Side-chain swaps in a minibinder against HPV13 E6

The target was protein E6 of human papillomavirus 13: MESANASTPAKTIDQLCKECNLSMHSLQILCVFCRKTLSTAEVYAFQYKSLYIVWRGQFPFAACACCLEIQGKINQFRHFDFAGFAVTVEEDTKQSILDVLIRCYLCHKPLCEVEKLRHILQKARFIKLNSSWKGRCFHCWSSCMENILP

The starting design was a 70-residue minibinder: SPMSYEELLELLRDAEENLARIKRELKRIKERDPDISEFLEGIIQEFEPFLKALRKRIRREKRERKRRGQ

Predicted structure:
Amino acid sequence: MESANASTPAKTIDQLCKECNLSMHSLQILCVFCRKTLSTAEVYAFQYKSLYIVWRGQFPFAACACCLEIQGKINQFRHFDFAGFAVTVEEDTKQSILDVLIRCYLCHKPLCEVEKLRHILQKARFIKLNSSWKGRCFHCWSSCMENILP
Amino acid sequence: SPMSYEELLELLRDAEENLARIKRELKRIKERDPDISEFLEGIIQEFEPFLKALRKRIRREKRERKRRGQ
């Protein structure tokens, strides 16, 4: 009758794999949006981007690359607040631009220092969506909007 | 899975409200800061194809609900 210690559900793919004695290569996890199984590459990408698992009851979900992009575009149109250069971001957050966590709003990858510097050098604005500043990673720098609702 | 008809309507409402807010912000600043005005005009132009696609999808979902007797 000893109940297991109450524990929080796994938050990351890596934690889930450890708890289930699985490798990321063998993990089968569904996308929360489209319910298709993530490919192995998508599982590794989800972990690399430091994204968190979504729990629906007892079932863990992640997000596939296509749905992440769709959600990023939706978030842009639903939650656009304002935009600004790095100075504005620093004034708003009271942090150096290099210390602020800024994700790509399309693929959700955290921006590295060079990606942040590209915004400065090319005079591209960051955008604030809801309460978080976002930018574009190298891969998504010139993305087309034509497939917003497939 | 695809968004439901109700979810699409909510998305349309949210997007149209945000677009209206951005247009008001553009009107407020348009002559004082041409650089940010140009940026906001670009954002507004991105809304147009999105809203067109969203309204088309909503019409399709409405027809499909009618066929199913909903």

The site centred on a helical stretch of E6, from K73 to H79, and the loop residue F80 just beyond it. Nearby lay strand residues D81 and A83 and loops carrying R125 and F33 to R35. The structures and binding effects described here, however plausible, were all computed and not measured.

From the binder's first helix, L11 lay against target I74 and R78, D14 formed a salt bridge with R78, N18 and R21 hydrogen-bonded to the target backbone, and I22 rested on target F80. From the second helix, D35, I36 and F39 gathered around target R125, while E46, F47 and F50 met target F77.

Per the model, P2H probably did not alter affinity for the target. The proline, in the binder's N-terminal loop, had no lasting contact, and the histidine only grazed target F33 and R35. Elsewhere, binder F39 traded target R125 for F80, and binder D35 lost its salt bridge. The start remained the running best.

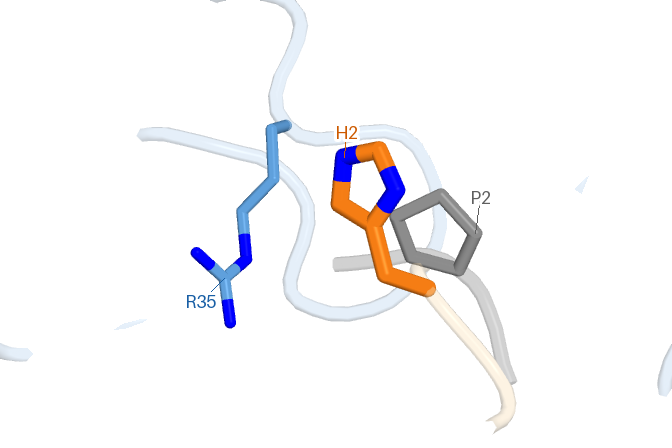
P2H near target R35, with the old binder laid onto the new pose, the old side chain in gray, the new one in orange and the target residue in blue. Only one of the repeated predictions is pictured each time, with dashes for its possible hydrogen bonds; the text counts only contacts that most of the models share.

The binder was next changed by S1M/D35E/F39L, and what followed was a large predicted impairment of binding. Originally S1 had made a backbone hydrogen bond with target F33, D35 had paired with target R125, and F39 had covered target A83 and R125. The variant could not be placed reliably, so there were no new contacts to read. Disturbing two partners of R125 may have been costly, but the blame could not be divided.

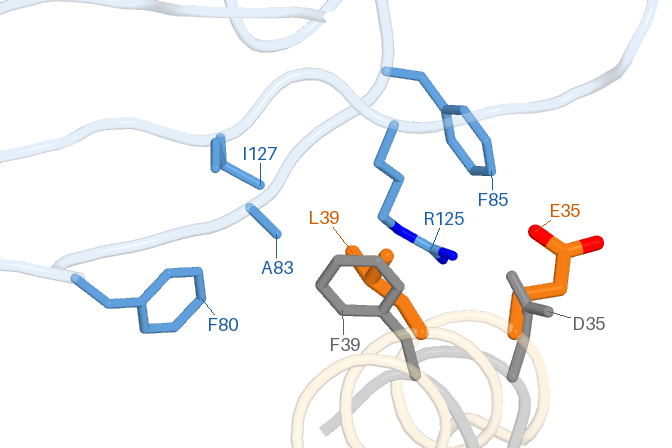
F39L and D35E with target F80, A83, F85, R125 and I127.

After L11E/I36H/F39Y, the binder showed a large loss in computed affinity relative to the running best. Again no trustworthy binding arrangement emerged. L11 had leaned on target I74 and R78, and I36 and F39 on target R125. Each swap made a packing residue more polar, and so presumably harder to bury, though none was tested alone.

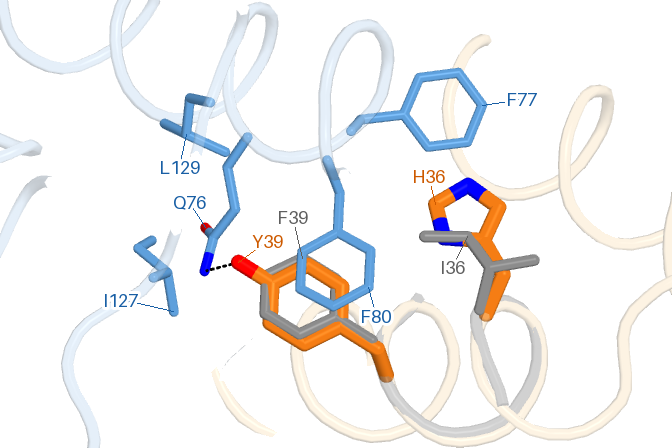
F39Y and I36H with target Q76, F77, F80, I127 and L129, the old binder laid onto the new pose.

By itself, D35E probably lowered affinity, according to the model. Glutamate kept the charge with which aspartate had engaged target R125, but added a methylene group. The placement of the binder became uncertain, so I could only infer that reach mattered here as well as charge. D35 stayed.

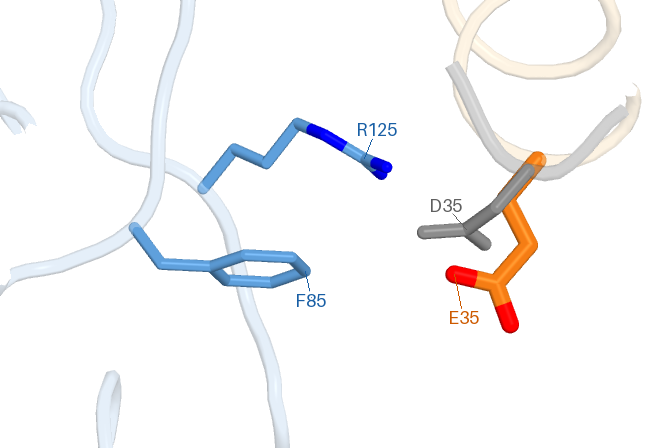
D35E with target F85 and R125.

The swaps L11D/N18W/D35I brought a severe predicted impairment, with no dependable model of the complex. They put a charge where leucine had met target I74, a bulky ring where asparagine had bonded to the backbone of target F77 and F80, and a hydrocarbon where aspartate had paired with target R125. Any of these could have contributed.

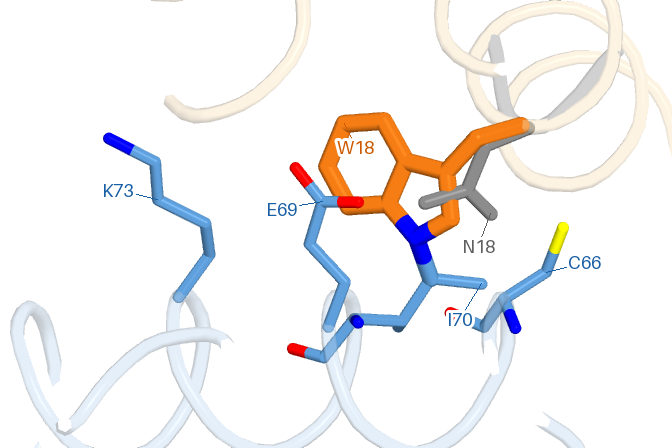
N18W with target C66, E69, I70 and K73, the old binder laid onto the new pose.

After F47M, predicted affinity was about level with the running best, which was still the start. The phenylalanine had contacted target F77, and the flexible methionine reached both F77 and I74. The binder shifted, its N18 leaving target F80 to lie against F77 and R78. Gains and losses seemed to cancel, and the swap was not kept.

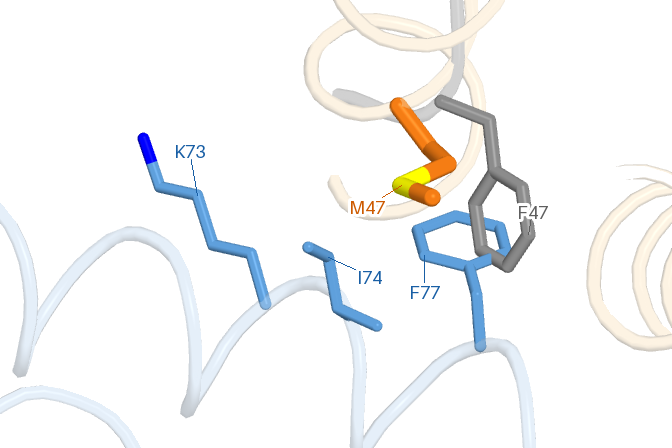
F47M with target K73, I74 and F77, the old binder laid onto the new pose.

Per the model, P2H/I36E/I43L boosted affinity by a large margin. Where I36 had simply rested against target R125, E36 formed a salt bridge with it. I43 had only brushed target Q76 and F80, whereas L43, which branches farther from the backbone, settled onto F80. H2 lay against target F33 and hydrogen-bonded to its backbone. Since P2H alone had been neutral, I suspected the other two swaps, but could not separate them. All three were carried forward in the new running best.

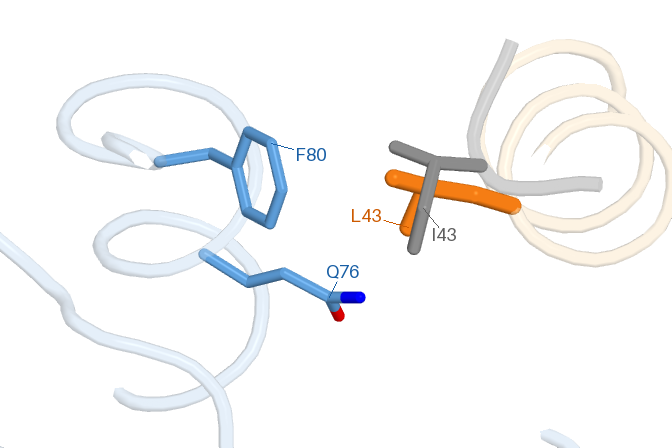
I43L with target Q76 and F80.

That binder was changed by F47I, and predicted binding was impaired. Isoleucine still touched target F77, but binder A15 lost its contact with that ring, and binder E46 lost its hydrogen bond to target Q76. The smaller, branched side chain may have left the packing around F77 looser. The running best kept F47.

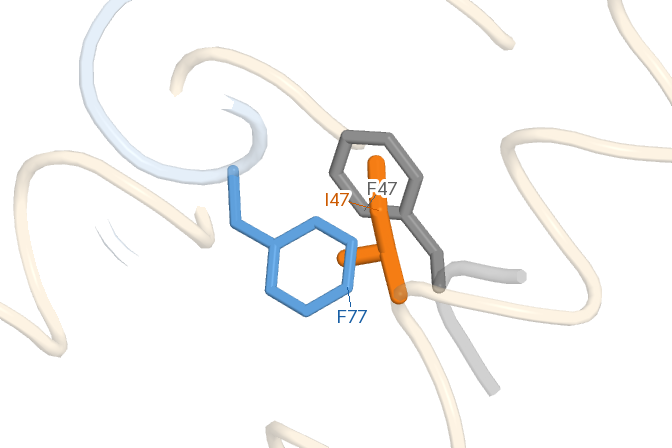
F47I with target F77.

After R21K, the binder showed a loss in modelled affinity. Arginine had hydrogen-bonded to the backbone of both target F80 and D81. Lysine kept the bond to D81 and added a salt bridge with it, but let go of F80. The broad guanidinium group apparently suited this stretch of backbone better than a single amine, and R21 stayed.

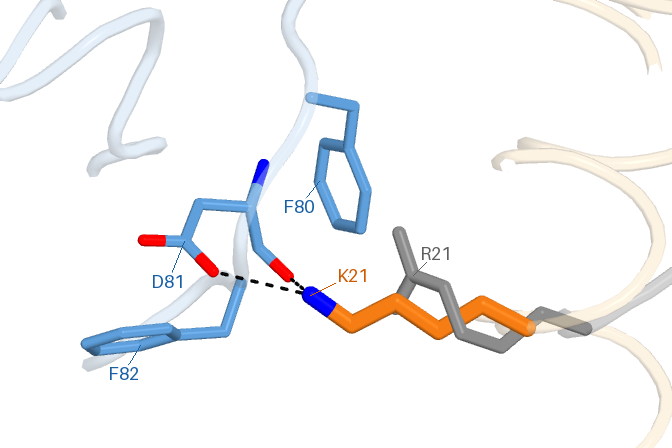
R21K with target F80, D81 and F82.

The model indicated that A15I/K27E/F47I probably raised affinity. A15 had touched only target F77, while the larger I15 spanned F77 and R78. Binder position 27 made no steady contact before or after, and I47 stayed on target F77. Binder F39 and L40 also closed onto target F80. Because F47I alone had been unfavorable, one reading was that added bulk at 15 made up for reduced bulk at 47 around the same ring, although an indirect effect of K27E remained possible. This variant became the running best.

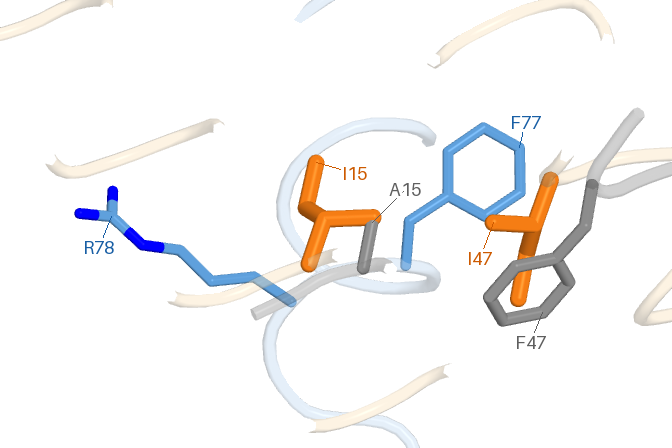
A15I and F47I with target F77 and R78.

The binder was then changed by S37A, and what followed was an enhancement of predicted binding. Neither serine nor alanine made steady contact with E6, and a new contact between binder H2 and target R35 hardly explained the result. Alanine favors helix more than serine does, so it may have steadied the segment carrying E36 and F39. The swap was carried forward.

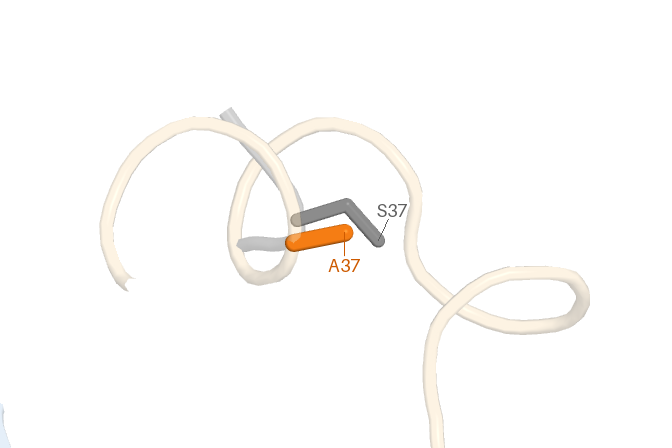
S37A, with no target residue close enough to be drawn.

After H2G/I15V/N18Q, computed affinity fell relative to the running best. Glycine gave up the histidine's packing against target C34 and R35. Valine kept target F77 but no longer reached R78, and glutamine bonded to the backbone of target F80 only, where asparagine had also held F77. Each swap thinned a contact, so none could be singled out, and none was kept.

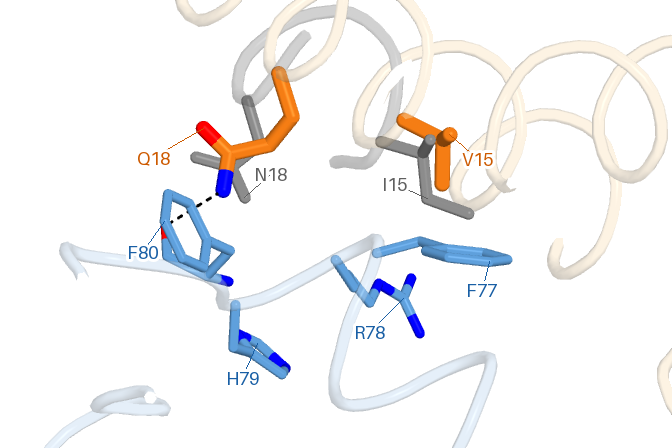
N18Q and I15V with target F77, R78, H79 and F80.

Per the model, S1W/I22W/F39M lowered affinity sharply. W1 found target I70 and I74, where serine had only skimmed F33, and W22 added target F77 to the isoleucine's contact with F80. M39, however, kept target F80 and A83 but lost R125, and binder D14 and I15 stopped packing against target R78. The tryptophans may have displaced the first helix, or the ring at 39 may have been missed. The running best stood.

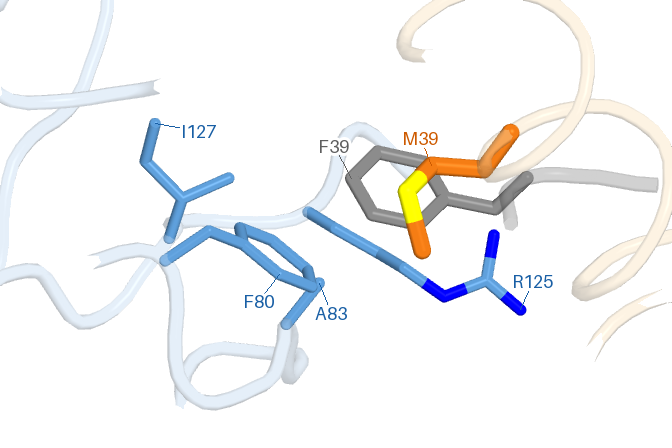
F39M with target F80, A83, R125 and I127.

R21K was applied again, now to the running best containing I15 and A37, and predicted binding was again impaired. Lysine formed a salt bridge with target D81 as before, this time keeping the backbone bond to F80 and losing the one to D81. In both settings only arginine held the two together, which probably mattered more than the added ion pair.

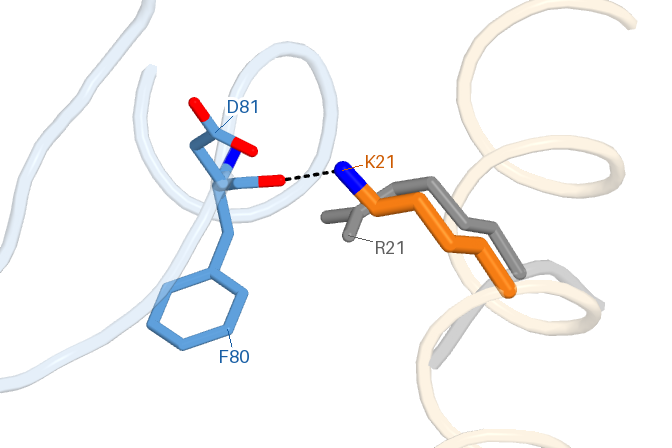
R21K with target F80 and D81.

The best design overall carried P2H/A15I/K27E/I36E/S37A/I43L/F47I, had a confidently modelled interface, and was predicted to bind far better than the start: SHMSYEELLELLRDIEENLARIKRELERIKERDPDEAEFLEGLIQEIEPFLKALRKRIRREKRERKRRGQ

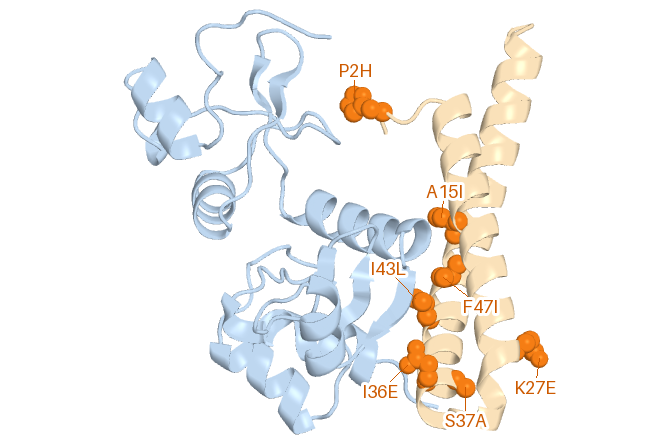
The whole final complex, with the target in pale blue, the binder in pale orange and the side chains that differ from the start as orange spheres.

What the predictions favored was close hydrophobic packing around target F77 and F80. Binder I15, I47 and F50 surrounded F77, binder I22, F39 and L40 surrounded F80, and L43 touched both, while L11 covered target I74 and R78. Around that core they favored acids at binder 14 and 36, facing target R78 and R125, aspartate over glutamate at 35, and asparagine at 18 and arginine at 21 to bond with the target backbone. Alanine was preferred to serine at 37, away from the contacts. Several of these preferences rested only on grouped swaps or modelled contacts. The predictions argued against lysine at 21, isoleucine at 47 as a lone swap, and combinations that put charge at 11, brought tryptophan into 18 or 22, or replaced the phenylalanine at 39.